User: The target is a GyrI-like small molecule binding domain-containing protein from Bacillales.

Target sequence: MEIVIETILNIEGNRGLRRGTFHVLDREFKKNPTFTAAVTAYEWIQSQIRESGFRQTVIEKVTWNENNDITEDVKQIRPIIKDDLPF

Starting minibinder sequence: SLERRIDRLIREMFRLFDRMAAIAPDVVYDPPGGPDSFEFPLNPDGDADFYAKIRRMRREMRGDEEFGRLARRLARVFDRHVRARRRLAAQ

Predicted starting complex, target first:
Amino acid sequence: MEIVIETILNIEGNRGLRRGTFHVLDREFKKNPTFTAAVTAYEWIQSQIRESGFRQTVIEKVTWNENNDITEDVKQIRPIIKDDLPF
Amino acid sequence: SLERRIDRLIREMFRLFDRMAAIAPDVVYDPPGGPDSFEFPLNPDGDADFYAKIRRMRREMRGDEEFGRLARRLARVFDRHVRARRRLAAQ
């Protein structure tokens, strides 16, 4: 199934609104729609941060399908942390 | 309120983008190879680049009258959005 995600990111004072359409697995979405949307949005925001050159970014607002505010849910997503260097 | 007016203008721009993308998705969506997505600025810093994007899309789609009509309307709606942002910032 498809969902629409909108983001407002503030990248070092530059505020932009992006809207994207994403395919999500029906099974995962039915289990937990908020979490599935938040993970999808988180991954997209990480790609936007990489595009910016890893500049300091504030997540101002994230929604799915216009009216489902997941801003705080996205902020709570933890990245897959690569292990500390063995030394 | 100005915030509601700004939101209505954003929704109208999304509708125009969707109609333009239905004609030529590869011209409209950014970035190529990523999700079917588009962006517009909320700060004045990006306004000139957004107008340049509209001009580029019109050049790439010259000869398509419906796309041209939609792109001109998008520019007009964005003008109204910019004016509403300026009024809000002045409060």
């Amino acid at each position: 199934m498809e969902i629409v995600i909108e983001t407002i990111l503030n990248i070092e004072g530059n505020r932009g609104l992006r809207r994207g359409t994403f395919h999500v697995l029906d099974r995962e979405f039915k289990k937990n729609p908020t979490f599935t949307a938040a993970v999808t949005a988180y991954e997209w925001i990480q790609s936007q941060i990489r595009e910016s050159g890893f500049r300091q970014t504030v997540i101002e607002k994230v929604t799915w399908n216009e009216n489902n505010d997941i801003t705080e849910d996205v902020k709570q997503i933890r990245p897959i942390i690569k292990d500390d260097l063995p030394f | 309120s100005l915030e509601r007016r700004i939101d209505r203008l954003i929704r109208e721009m999304f509708r125009l983008f969707d109609r333009m993308a239905a004609i030529a998705p590869d011209v409209v969506y950014d970035p190529p190879g990523g999700p079917d997505s588009f962006e517009f600025p909320l700060n004045p810093d990006g306004d000139a680049d957004f107008y340049a994007k509209i001009r580029r899309m019109r050049r790439e789609m010259r000869g398509d009258e419906e796309f041209g009509r939609l792109a001109r309307r998008l520019a007009r709606v964005f003008d109204r959005h910019v004016r509403a942002r300026r009024r809000l910032a002045a409060q």

Reply: All structures and binding changes described here are computed predictions, not experimental observations.

User: The binder's loop residue D36 makes a backbone hydrogen bond with target T21. Would D36Y tighten or loosen the grip on the target?

Reply: Loosen it, the prediction says. Y36 loses that bond and only grazes target R19, G20 and T21, so the ring seems to offer little in return.

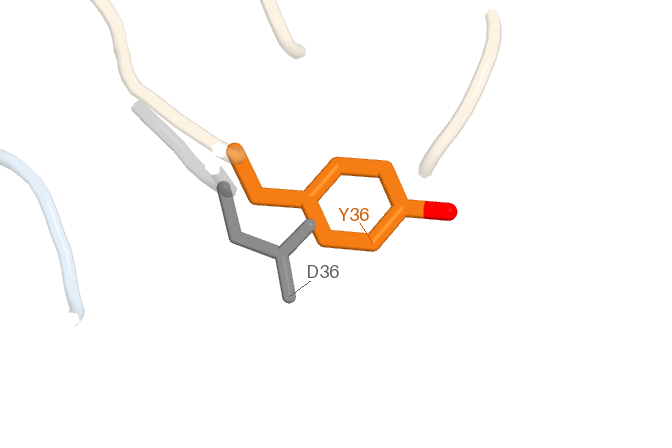
D36Y is shown with the old side chain gray and the new one orange; target residues, blue in other close-ups, are too distant to draw. The close-ups each come from a single predicted structure, whose polar contacts are dashed; the text follows the consensus of the predictions, so the two can differ.

User: Binder L42, in a loop, rests against target I8, R15, G16 and L17 and bonds to R15's backbone. Is L42Q favourable?

Reply: It is predicted to be neutral, so L42 stays. Glutamine loses I8 but keeps the other contacts and adds hydrogen bonding to R15, which may compensate.

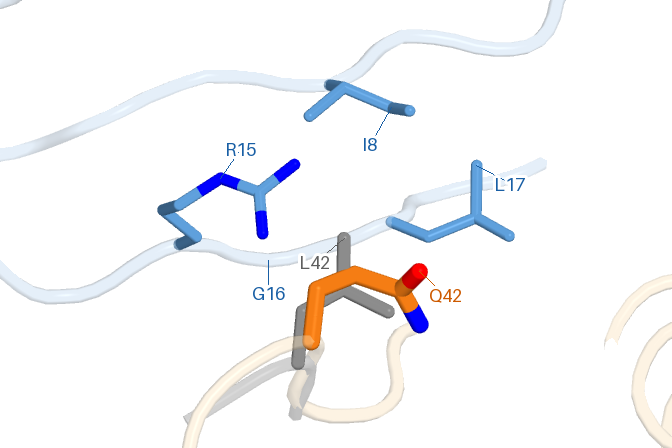
L42Q is shown with target I8, R15, G16 and L17.

User: Next door, binder N43 hydrogen-bonds to the backbone of target G13 and lies against R15. Does N43W make a better or worse binder?

Reply: A far worse one, as modelled. No reliable bound arrangement emerges, so contacts cannot explain it; tryptophan may simply be too large.

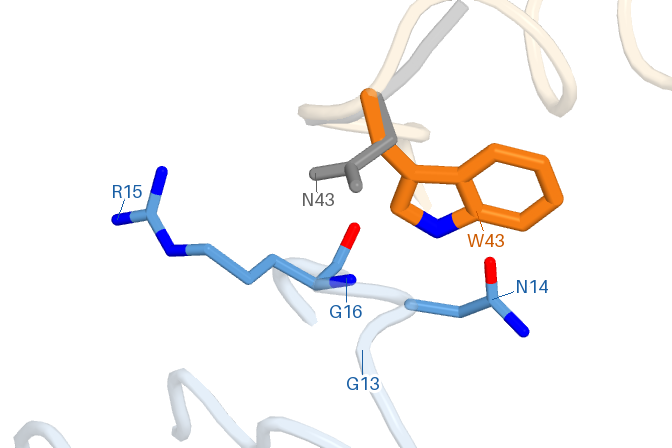
N43W is shown with target G13, N14, R15 and G16.

User: Would N43Y, replacing that same asparagine, strengthen or weaken the hold?

Reply: It is expected to weaken it. Tyrosine touches target N14 and R15 but lacks the bond to G13, and binder L42 loses contact with target G16. A ring probably cannot replace the short amide's hydrogen bonding.

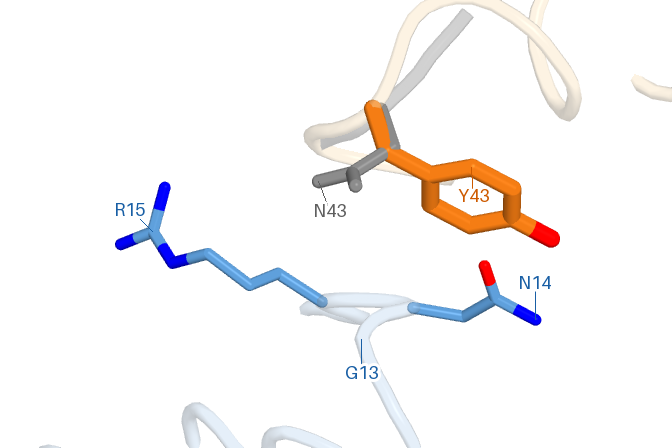
N43Y is shown with target G13, N14 and R15.

User: D18, in the binder's first helix, forms a salt bridge with target R19, while L42 contacts target I8 and R15 through L17. Is D18L/L42F favourable?

Reply: No, it is predicted to be strongly unfavourable. This candidate cannot be placed reliably on the target. Lost charge or added bulk could be responsible, but neither change is isolated.

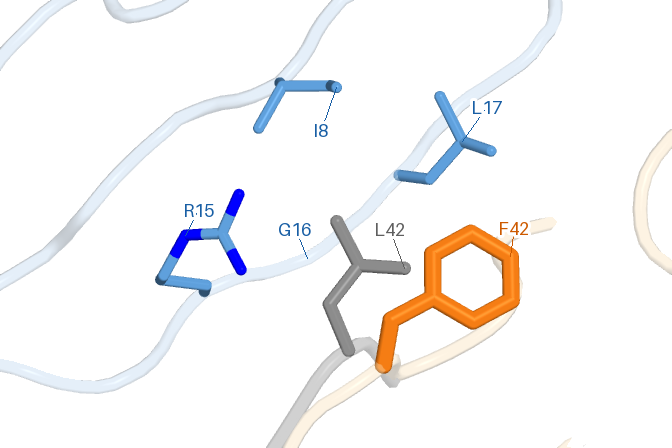
L42F, laid onto the earlier design's pose, is shown with target I8, R15, G16 and L17.

User: F38, on the binder's strand, pairs backbones with target R19 and leans against it. Is the binder better or worse with F38D?

Reply: Worse, by prediction, although aspartate keeps the backbone bond and gains a salt bridge with R19. That pairing may not repay the cost of stripping water from the charge, and aspartate generally suits strands poorly.

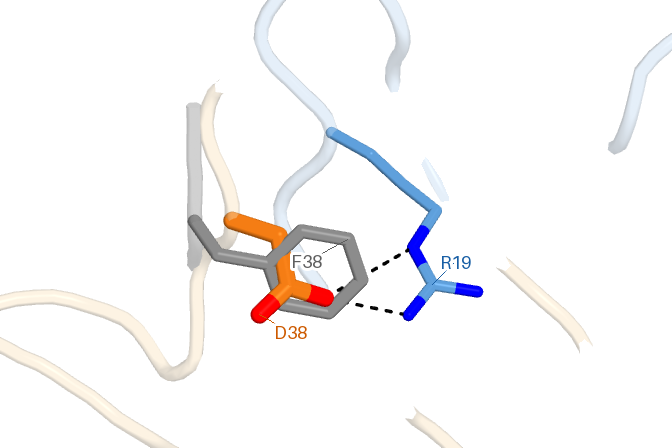
F38D is shown with target R19.

User: R11, in the binder's first helix, forms a salt bridge with target E6. Would R11N tighten or loosen the grip?

Reply: The modelled grip loosens. N11 has no lasting target contact, probably because it is short and uncharged. The starting sequence remains the best design so far.

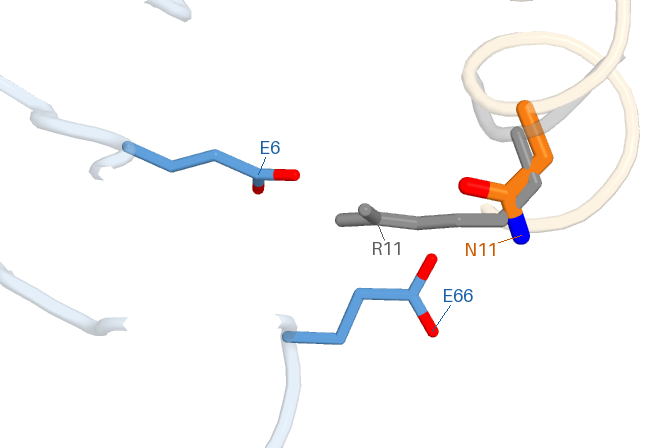
R11N is shown with target E6 and E66.

User: Back at binder F38, which lies against target R19, is F38T favourable?

Reply: Yes, it is predicted to be favourable, and this becomes the best design so far. Threonine gives up the packing but keeps the backbone bond, and its branched shape may steady the strand. Binder N43 also gains a bond to target R15's backbone, though that appears in losing candidates too.

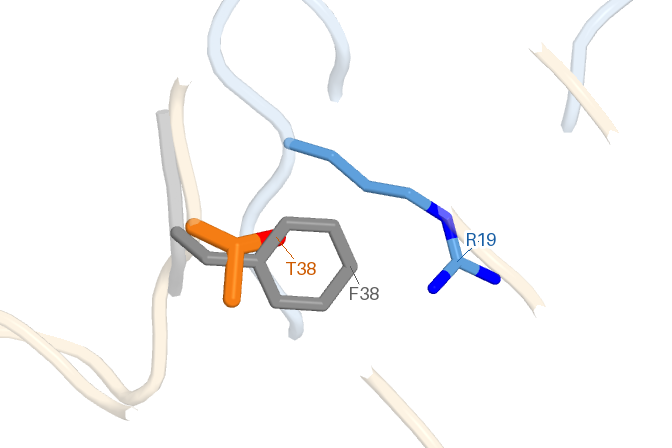
F38T is shown with target R19.

User: In that design, the binder's helical F14 touches target L17 and R19, and its strand residue E39 lies against target R18, forming a salt bridge. Does F14I/E39S make a better or worse binder?

Reply: A better one, as computed, and both changes carry forward. I14 still touches R19, and S39 touches R18 without the salt bridge. Binder D45 gains contact with target N14, while binder I10 loses target L17. These contacts do not clearly explain the gain, and neither change can be credited alone.

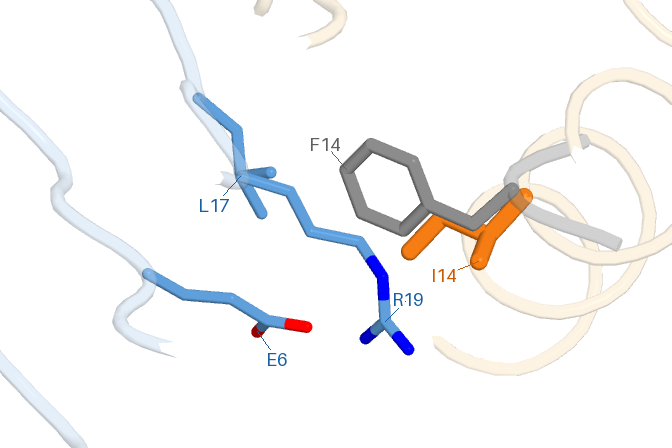
F14I is shown with target E6, L17 and R19.

User: Binder D36 still has its backbone bond with target T21. Would D36L firm up or relax the hold?

Reply: Relax it, in the prediction, relative to the best design so far. Like tyrosine, leucine loses the bond and merely brushes target R19, G20 and T21, perhaps because the loop shifts.

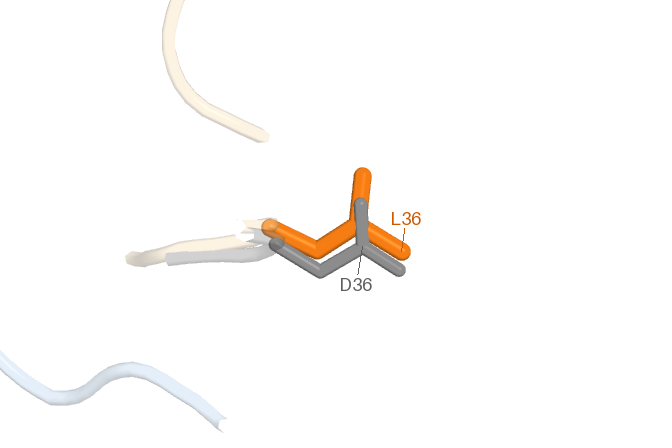
D36L is shown with no target residue near enough to draw.

User: Binder D18 now only skims target R19. Is D18W favourable?

Reply: No, the computed effect is very unfavourable. Tryptophan does settle against R19, so the contacts leave this unexplained. A small acidic residue may suit the neighbourhood of that arginine better than a large hydrophobic one.

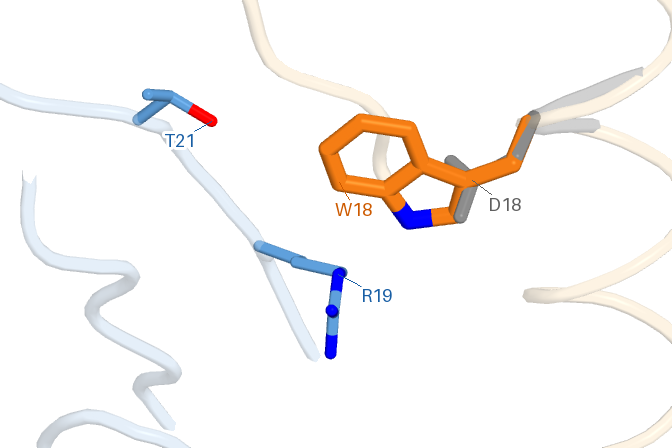
D18W is shown with target R19 and T21.

User: Binder S39 sits against target R18. Is the binder better or worse with S39Q?

Reply: Neither; predicted binding stays comparable, and S39 remains. Glutamine hydrogen-bonds to target N14 and touches G16 and R18, and binder I10 regains target L17. However, binder D30, D36 and S37 lose their respective links to target R18, T21 and W44, so gains and losses plausibly cancel.

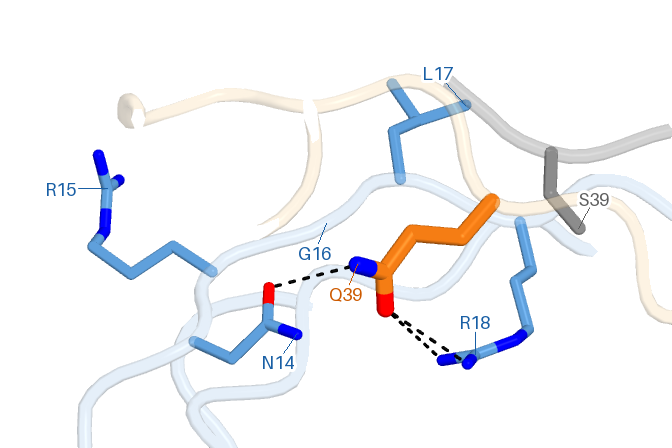
S39Q is shown with target N14 through R18.

User: On the binder's strand, S37 hydrogen-bonds to target R18 and touches W44. Binder N43 bonds to the backbone of target G13 and R15. Would S37M/N43Q tighten or loosen the grip?

Reply: It is expected to loosen it greatly. M37 still touches W44 and Q43 meets target N14 and R15, but those hydrogen bonds vanish. Binder D30 also loses its salt bridge with target R18, and binder P35 loses W44. The missing polar contacts are a likely cause, though blame cannot be divided between the changes.

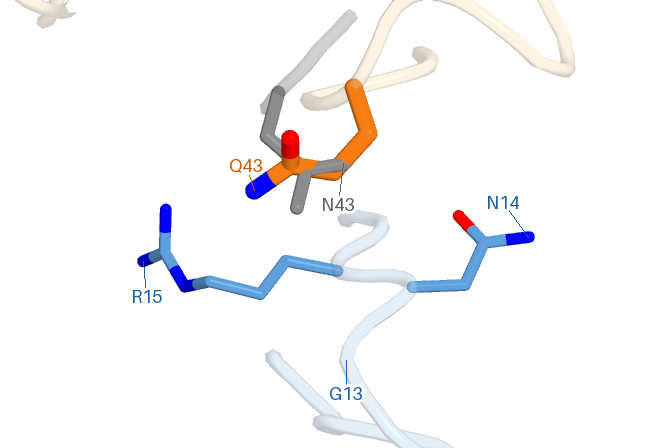
N43Q is shown with target G13, N14 and R15.

User: Is N43L favourable on its own, given that asparagine's bonds to target G13 and R15?

Reply: No, it is modelled as highly unfavourable. Leucine is similar in size and still touches R15, but its side chain cannot hydrogen-bond. This suggests the position needs the amide itself.

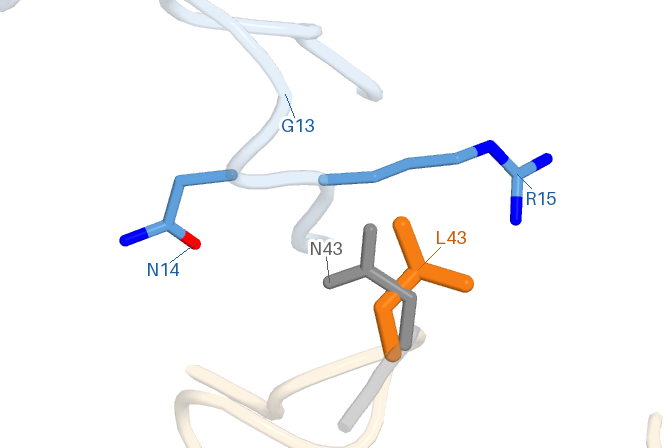
N43L is shown with target G13, N14 and R15.

User: Does D36P, where the binder's backbone bonds to target T21, give a better or worse binder?

Reply: Neither; it is predicted to be comparable, so D36 stays. Unlike tyrosine and leucine, proline preserves the bond, suggesting that loop shape matters more here than charge.

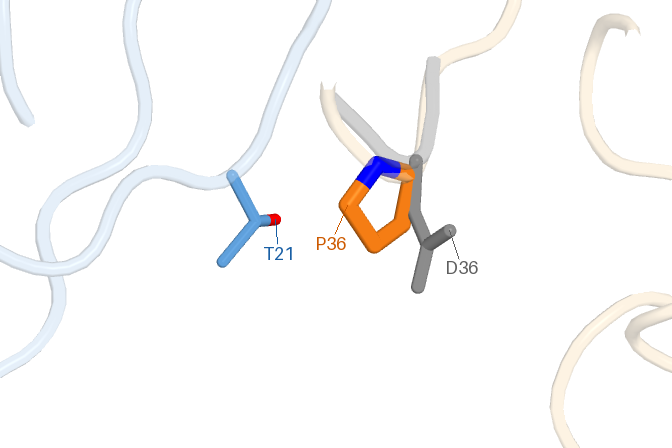
D36P is shown with target T21.

User: F40, on the binder's strand, pairs backbones with target L17 and rests against it. Would F40I tighten or loosen the grip?

Reply: Tighten it, by prediction, so the change is kept. Isoleucine retains the backbone bond but loses the packing. Like threonine, it branches close to the backbone, which may favour the extended shape that strand pairing needs.

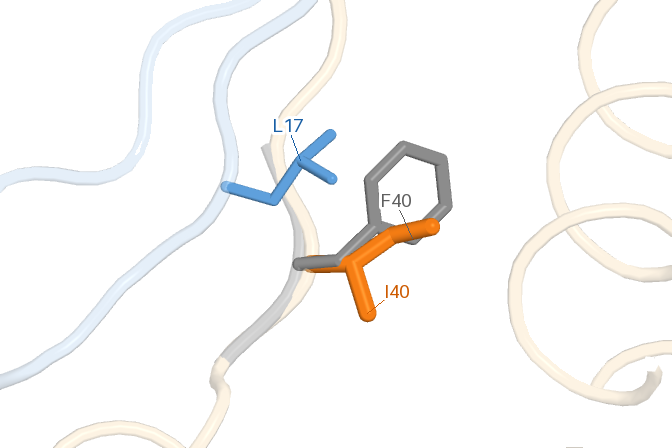
F40I is shown with target L17.

User: Which design is best overall?

Reply: The one carrying F14I/F38T/E39S/F40I, which is predicted to bind far better than the start and has a confidently modelled interface.

Its sequence: SLERRIDRLIREMIRLFDRMAAIAPDVVYDPPGGPDSTSIPLNPDGDADFYAKIRRMRREMRGDEEFGRLARRLARVFDRHVRARRRLAAQ

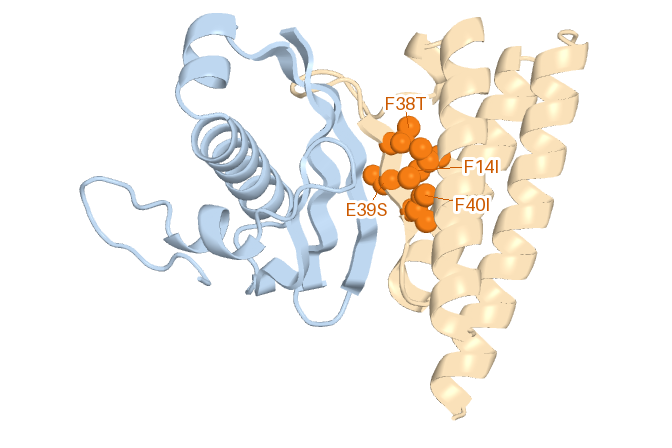
The whole final complex is shown with the target pale blue, the binder pale orange and side chains that differ from the start as orange spheres.

User: What does this target want from a binder?

Reply: The predictions favour backbone pairing along the target's strand, with binder positions 36, 38, 40 and 42 meeting target T21, R19, L17 and R15. Branched T38 and I40 do better than phenylalanine. Position 36 accepts aspartate or proline, 39 serine or glutamine, and 42 leucine or glutamine.

Among side chains, they favour binder N43 for bonding to the backbone of target G13 and R15, and a positive R11 facing target E6 and E66. In the best design, binder D30, S37 and S39 also give target R18 polar partners, binder P35 and S37 lie against target W44, and binder I14 meets target R19.

The predictions argue against replacing N43, shortening R11 to asparagine, or placing aspartate at 38, tyrosine or leucine at 36, or tryptophan at 18. Overall, they favour a well-shaped strand and precise polar contacts over added hydrophobic bulk.